# Antibody variants against a Cro/CI family regulator from Enterococcus faecalis

The binder, an antibody Fv, covers the charged N-terminal segment of this transcriptional regulator, the largely hydrophobic face of the adjoining helix and a loop from later in the chain. All structures and effects on binding described here come from computational assessment of modelled complexes, not from measurement.

Target sequence: MESRLLFLRIKNNYTQSFVSNYIHCSQSAYSRYESGATMVPVDILVKLSLLYSTSVDYILCLTDNPECYTKLNCITISNRK

Starting design: VH: QVQLQESGPGLVKPSETLSLTCTVSGFSVTSYRNHWVRQAPGKGLEWLGVISLNRRTNYNTPFTSRLTISVDTSKNQFSLKLSSVTAADTAVYYCARTSNDALAHWGQGTLVTVSS VL: EIVLTQSPDFQSVTPKEKVTITCRASQSVDLALHWYQQKPDQSPKLLIKHASLLESGIPSRFSGSGSGTDFTLTINSLEAEDAATYYCQQSDKRPYTFGQGTKLEIK

Structure prediction before any mutation:
């Protein structure tokens, strides 16, 4: 299944290790999500939408609009310490 | 193995509808964004439009009134219809699939000539 | 609509030279800029995605750089098989657009 995970990571200048630590998986598991070799679990999609301050629909290429749908999806990591 | 293959008539009369089909294999047509791109003889590449996983379409501005992109999930195909064609629509037509926002997989292309 | 302007339109080059092709966008496309190679009578082939990421199976002599409005494709040591037309393409905003192309020939 197609996703924007590679683009979003590079745009934010994150390593795969950083993202995998954020979602609590191994770097190799994250690499398979990013390449599309393994389907992304729904709970991980929600965490990634929070990390990137975007919608799950944008991550899954269902829309080209990167804006969040709700305030909870727009809260940045720095605001949620 | 990801493959895309264009098919359809190579000759279309002016004012008629150009109709092409892209048959895909190695992936489900509903799992990736699928595009049509054309290239007039001796000219550059022109993006025509895309059909997304949820069947939403977006078309290049000059084509919004003439272009229809659709999907047939049972045949694992997506299609192009371009109405009211003129000689300016003579081109090689490519179908392509996105990977990581880039057009990573292309068909071989099919030449369509618009002529009386 | 975002216009992509490539430079040069045409370049005749000697094998083993370094070749640089530029792509300038009329508005920022962030990192959503991709490079393709097209040989005569062939489909385009993806070389570089997201400005700088080399596609699998592409020789390491190809590289890309840039962000925003200014992008560069570099061929570090040109080989005869690299004679082709090169296109940039943006996927940041609809409609997606291509540059006009840069044709490379071997002297």
């Amino acid at each position: 299944m197609e996703s924007r995970l590679l683009f979003l990571r590079i745009k934010n200048n994150y390593t795969q290790s950083f993202v995998s630590n954020y979602i609590h998986c191994s770097q190799s598991a994250y690499s398979r999500y990013e390449s599309g070799a393994t389907m992304v679990p729904v709970d991980i999609l929600v965490k990634l939408s929070l990390l990137y301050s975007t919608s799950v629909d944008y991550i899954l290429c269902l829309t080209d609009n990167p804006e969040c749908y709700t305030k909870l999806n727009c809260i940045t990591i720095s605001n949620r310490k | 193995q990801v493959q895309l293959q264009e098919s359809g008539p190579g000759l279309v009369k002016p004012s008629e509808t150009l109709s092409l089909t892209c048959t895909v294999s190695g992936f489900s047509v509903t799992s990736y964004r699928n595009h049509w791109v054309r290239q007039a003889p001796g000219k550059g590449l022109e993006w025509l439009g895309v059909i997304s996983l949820n069947r939403r379409t977006n078309y290049n501005t000059p084509f919004t009134s003439r272009l229809t992109i659709s999907v047939d999930t049972s045949k694992n195909q997506f299609s192009l219809k371009l109405s009211s064609v003129t000689a300016a629509d003579t081109a090689v037509y490519y179908c392509a699939r996105t990977s990581n926002d880039a057009l990573a997989h292309w068909g071989q292309g099919t030449l369509v000539t618009v002529s009386s | 609509e975002i216009v992509l302007t490539q430079s040069p339109d045409f370049q005749s080059v000697t094998p083993k030279e370094k070749v640089t092709i530029t792509c300038r966008a009329s508005q920022s496309v962030d990192l959503a800029l991709h490079w393709y190679q097209q040989k005569p009578d062939q489909s385009p082939k993806l070389l570089i995605k997201h400005a700088s990421l080399l596609e699998s199976g592409i020789p390491s002599r190809f590289s890309g750089s840039g962000s925003g409005t200014d992008f560069t494709l570099t061929i570090n040591s040109l080989e005869a098989e690299d004679a082709a037309t090169y296109y940039c393409q943006q996927s940041d905003k609809r409609p997606y657009t291509f540059g006009q192309g840069t044709k490379l020939e071997i002297k």

Binder residues carry H: or L: for the heavy or light chain and are numbered sequentially along each. Target residues have no prefix.

Initially, H:S31, H:Y32, H:R33 and H:T98 surround E2, while H:D101 pairs with R4. The light chain lies against L6, F7 and I10 and forms salt bridges with K11 and D64. Each trial modifies, and is compared with, the current lead, the best design so far.

## The heavy-chain loops around E2, R4 and L62

Trial 1, H:L53→Y, is predicted to diminish binding. In CDR-H2, tyrosine keeps leucine's packing against M1 and L62 and adds a hydrogen bond to the L60 backbone. These contacts do not explain the decline.

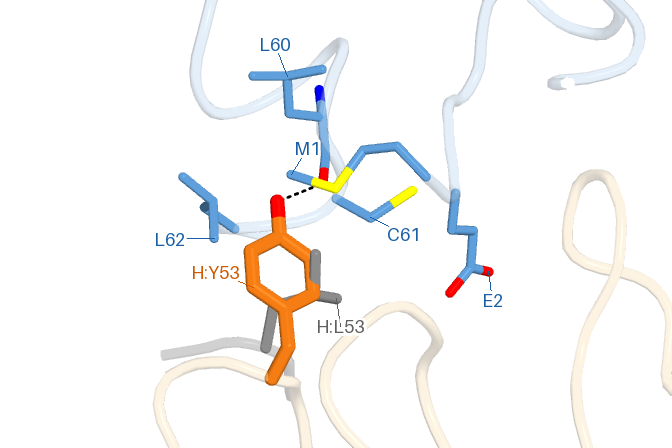
H:L53→Y with the old side chain in gray, the new one in orange, and target residues M1, E2 and L60 to L62 in blue. Each close-up shows one of several predicted models, with close polar atoms joined by dashes; the text goes by what most predictions agree on, which may be fewer bonds.

Trial 2 pairs H:Y32→F with H:D101→E and is predicted to be tolerated, without gain. Phenylalanine in CDR-H1 retains M1 and E2 and reaches G36, while glutamate in CDR-H3 preserves the R4 salt bridge. New contacts with E34 and F7 may offset those lost at L62. Neither mutation is kept.

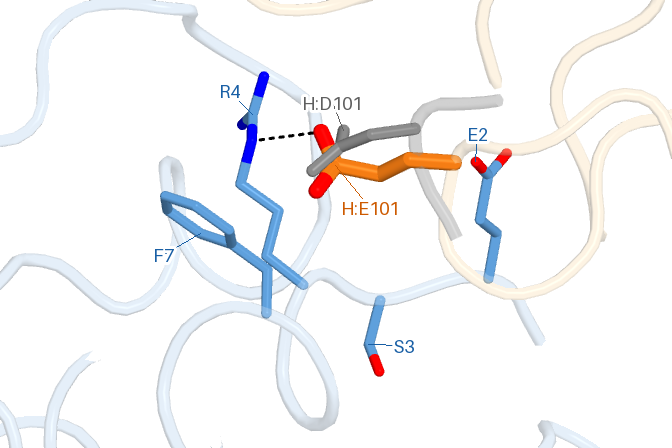
H:D101→E beside E2, S3, R4 and F7.

In trial 3, H:R33→P with H:S99→D is predicted to be severely damaging. No reliable complex emerges. Proline cannot reproduce arginine's salt bridge to E2, and aspartate adds negative charge where serine only grazed that glutamate. Either could be responsible.

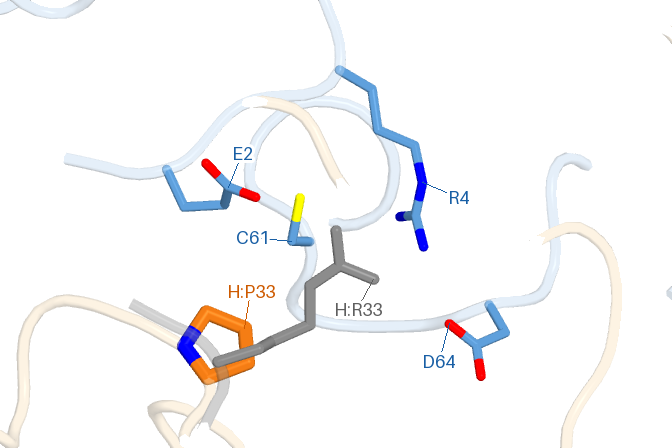
H:R33→P with E2, R4, C61 and D64.

Trial 4, combining H:N100→D and H:D101→W, is strongly disfavored by the calculation. The original residues contact L6 and R4, respectively, but the variant cannot be placed with confidence. Tryptophan's bulk and the relocated charge are both plausible causes.

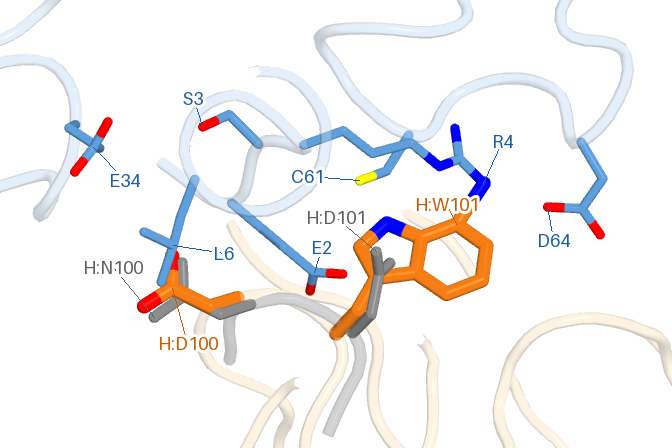
H:N100→D and H:D101→W among target residues including E2, R4, L6 and E34.

Trial 5 makes H:D101→Y alone, which is predicted to be damaging. A hydrogen bond and packing replace the salt bridge to R4. The light chain gains contacts with F7 and K11 while H:N54 loses L62, suggesting that the ring shifts how the antibody sits.

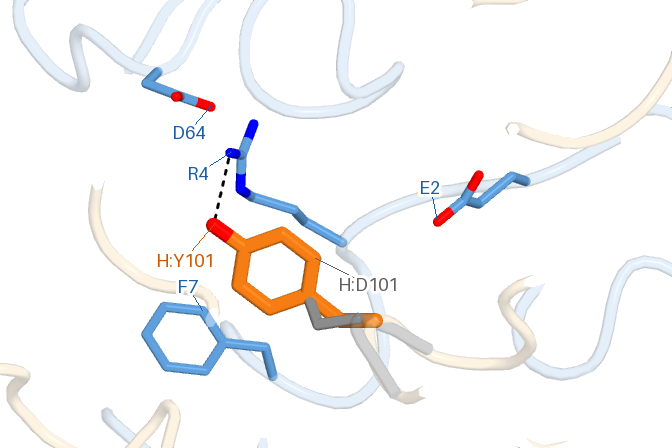
H:D101→Y near E2, R4, F7 and D64.

Trial 6 introduces H:N54→L and L:L31→S, and the calculation disfavors the pair. H:L54 still rests against L62 but lacks the amide that bonded to its backbone. In CDR-L1, serine, like leucine, only brushes F7, I10 and K11. The lost hydrogen bond may matter, although neither mutation is isolated.

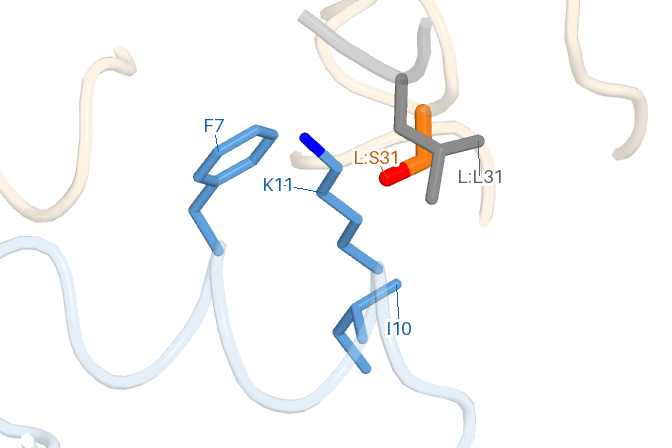
L:L31→S opposite F7, I10 and K11.

In trial 7, H:S31→W plus H:D101→W is predicted to diminish binding sharply. The original residues provide a backbone hydrogen bond to E2 and the R4 salt bridge; the variant yields no dependable binding geometry. Together with trials 4 and 5, this suggests that large rings fit poorly at H:101.

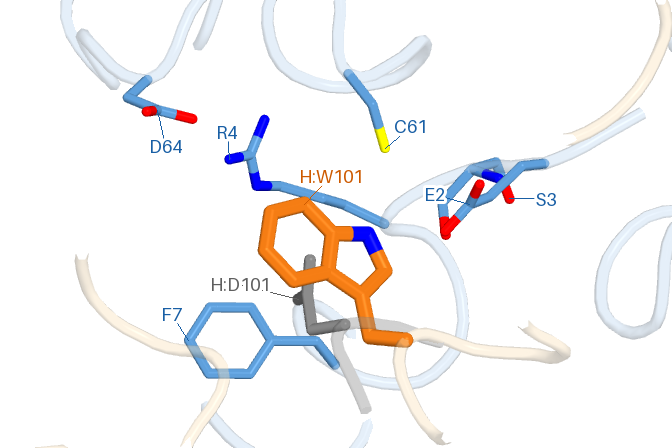
H:D101→W with target residues including E2, R4 and F7.

Trial 8 combines H:S52→N, H:T98→S and H:N100→S and is predicted to boost binding. H:S98 hydrogen-bonds to E2, where threonine merely packed. H:S100 exchanges L6 packing for hydrogen bonds to the S3 and F7 backbones, and its own backbone bonds to E2. H:N52 stays marginal, and H:N54 loses its hold on L62. The small hydroxyl side chains may let CDR-H3 settle closer, but the credit cannot be divided. This variant becomes the current lead.

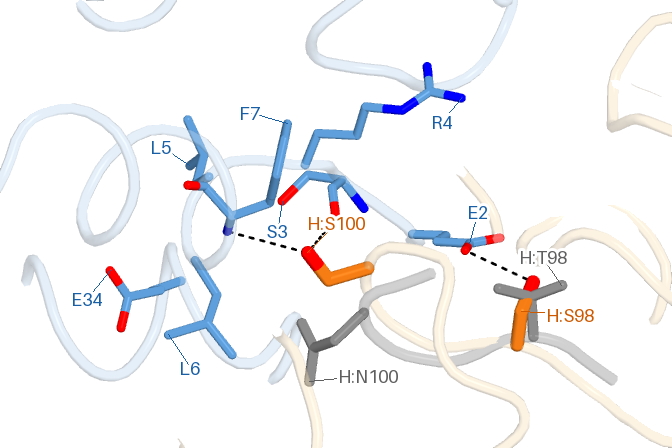
H:T98→S and H:N100→S alongside E2 to F7 and E34.

## The light chain along the helix

Trial 9, H:N54→Q with L:D30→L, is predicted to be neutral. Glutamine restores packing on L62 and H:N52 bonds to that residue's backbone, whereas leucine gives up the K11 salt bridge. The effects may cancel, and the current lead stands.

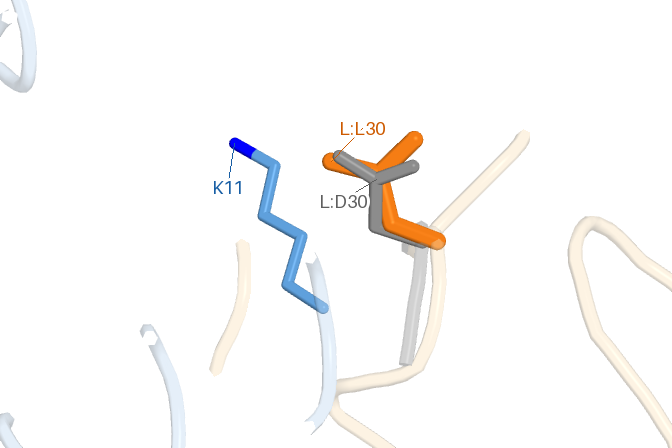
L:D30→L next to K11.

In trial 10, L:L31→I is predicted to be advantageous. Leucine in the current lead packs only against I10, whereas isoleucine engages F7, I10 and K11. Because the two are isomers, the gain probably reflects shape, with branching nearer the backbone suiting this helix face. The mutation is carried forward.

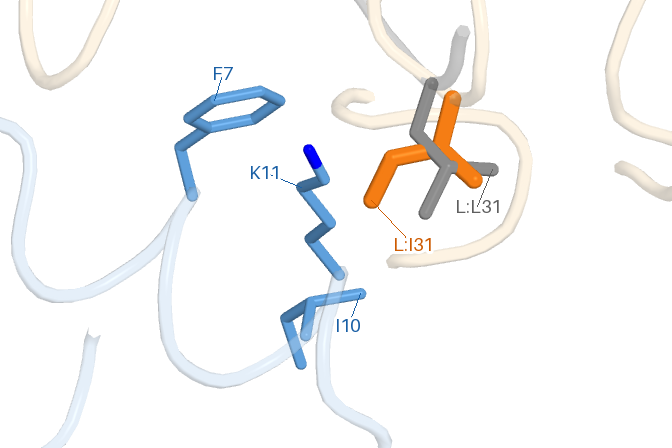
L:L31→I with F7, I10 and K11.

Trial 11 applies the same exchange in CDR-L2, L:L53→I, and leaves predicted binding about the same. Contact with I10 persists while that with L6 disappears, perhaps cheaply because L:K49 and L:H50 also cover L6. Leucine is retained.

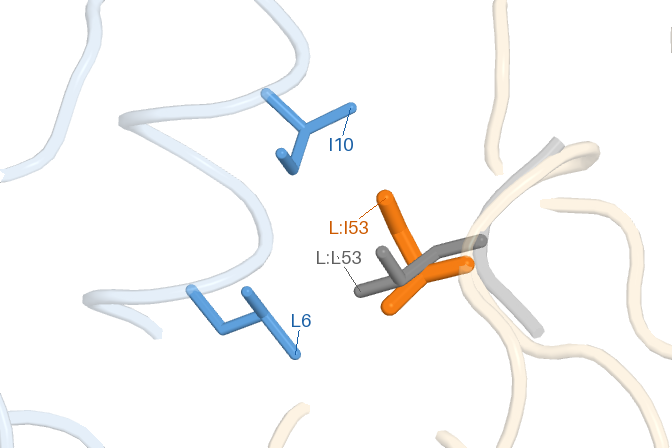
L:L53→I beside L6 and I10.

L:A32→G, in trial 12, is predicted to be tolerated. Alanine in CDR-L1 only skims F7 and glycine makes no consistent contact, so the methyl group appears to contribute little. The current lead is unchanged.

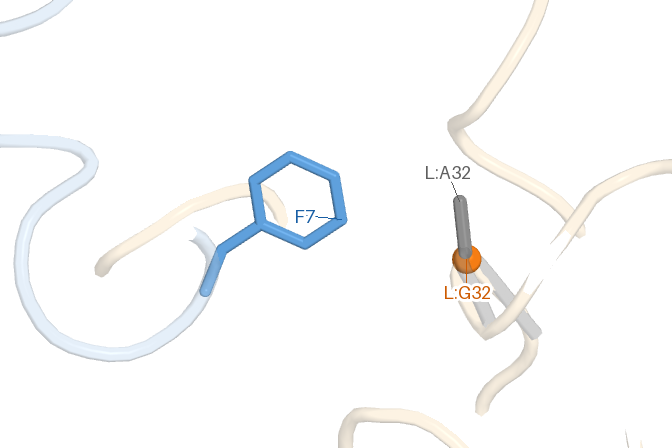
L:A32→G near F7.

## The N-terminal segment and the C61 to D64 loop

Trial 13 joins H:R33→H to H:L53→K and is predicted to be highly damaging. Histidine keeps the backbone hydrogen bond and packing with E2 but loses the salt bridge and the C61 contact. Lysine leaves M1 for C61 and bonds to the E2 and L60 backbones. As in trial 3, loss of the arginine's pairing with E2 is a likely but unisolated cause.

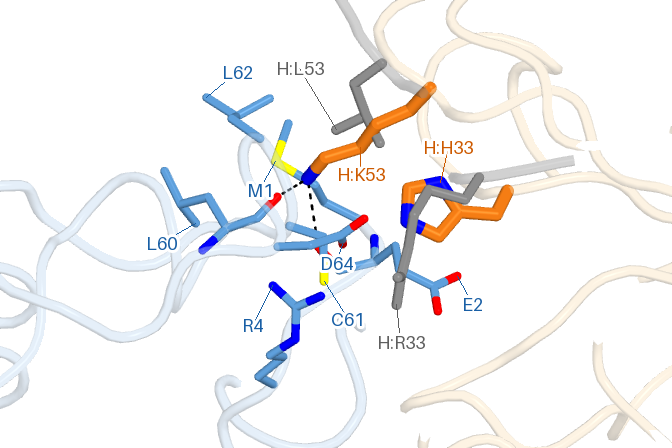
H:R33→H and H:L53→K among target residues including M1, E2, L60 and C61.

Trial 14, H:L53→P with H:D101→M, is favored by the calculation. Proline relinquishes M1 and has no persistent target contact. Methionine gives up the R4 salt bridge but packs against R4 and F7, and its backbone bonds to E2. A flexible, uncharged chain plausibly relieves repulsion from E2 while fitting better than a ring, though proline may also contribute by shaping CDR-H2. Both mutations enter the current lead.

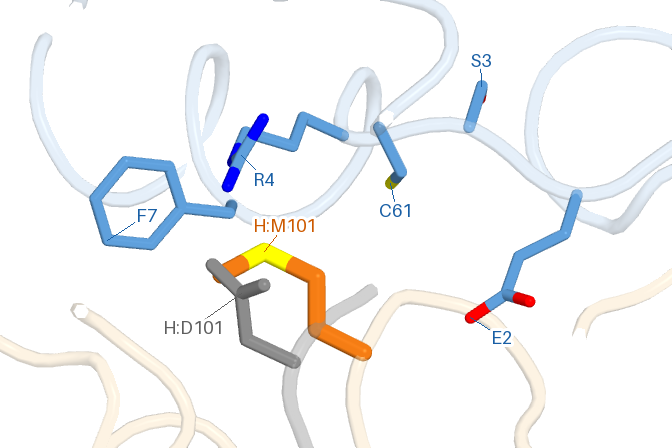
H:D101→M with E2, S3, R4, F7 and C61.

In trial 15, H:N54→F, H:S98→N and H:M101→Q together are predicted to diminish binding greatly. Phenylalanine reaches M1 and asparagine still bonds to E2, but glutamine keeps R4 without F7. H:S31 and H:Y32 also lose contacts with E2 and G36. Reduced hydrophobic packing and a disturbed CDR-H1 could both contribute.

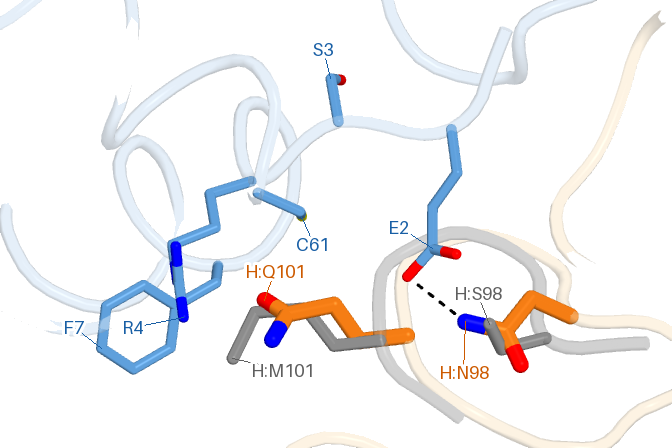
H:S98→N and H:M101→Q near E2, S3, R4, F7 and C61.

Trial 16, L:R94→P in CDR-L3, is predicted to make little difference and is not adopted. Simple packing on D64 replaces arginine's salt bridge to it and the hydrogen bonds with C61 and D64. Removing a positive charge near R4, along with renewed CDR-H2 contacts at L62, may compensate.

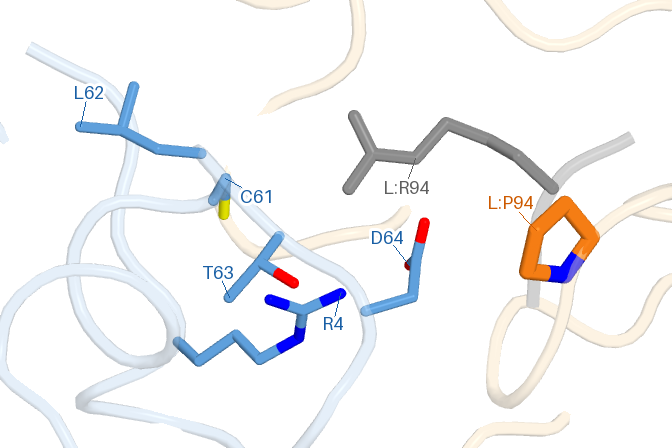
L:R94→P beside R4 and C61 to D64.

## The interface as a whole

The best design is the variant from trial 14, which the calculation strongly favors over the start. It carries H:S52→N, H:L53→P, H:T98→S, H:N100→S, H:D101→M and L:L31→I, and its interface is modelled with confidence.

Final design: VH: QVQLQESGPGLVKPSETLSLTCTVSGFSVTSYRNHWVRQAPGKGLEWLGVINPNRRTNYNTPFTSRLTISVDTSKNQFSLKLSSVTAADTAVYYCARSSSMALAHWGQGTLVTVSS VL: EIVLTQSPDFQSVTPKEKVTITCRASQSVDIALHWYQQKPDQSPKLLIKHASLLESGIPSRFSGSGSGTDFTLTINSLEAEDAATYYCQQSDKRPYTFGQGTKLEIK

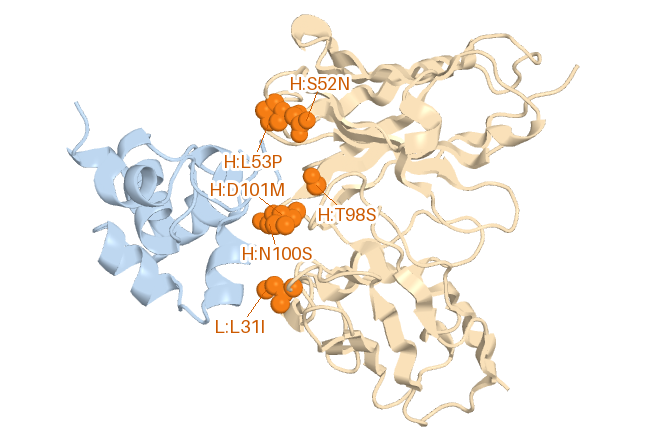
The final complex, with the target pale blue, the binder pale orange and side chains that differ from the start as orange spheres.

The predictions favor a binder that encloses E2 with polar partners: arginine at H:33, a small hydroxyl at H:98 and backbone groups at H:31 and H:101. Next to these, they favor serine at H:100 against L6 and a flexible hydrophobic chain at H:101 spanning R4 and F7, although these preferences rest on combined mutations. The clearest individual preference is for isoleucine at L:31, against F7, I10 and K11.

L:32, L:53 and the peripheral salt bridges from L:30 and L:94 appear more forgiving. The calculations argue against replacing H:R33, placing tyrosine at H:53 or putting a large aromatic ring at H:101.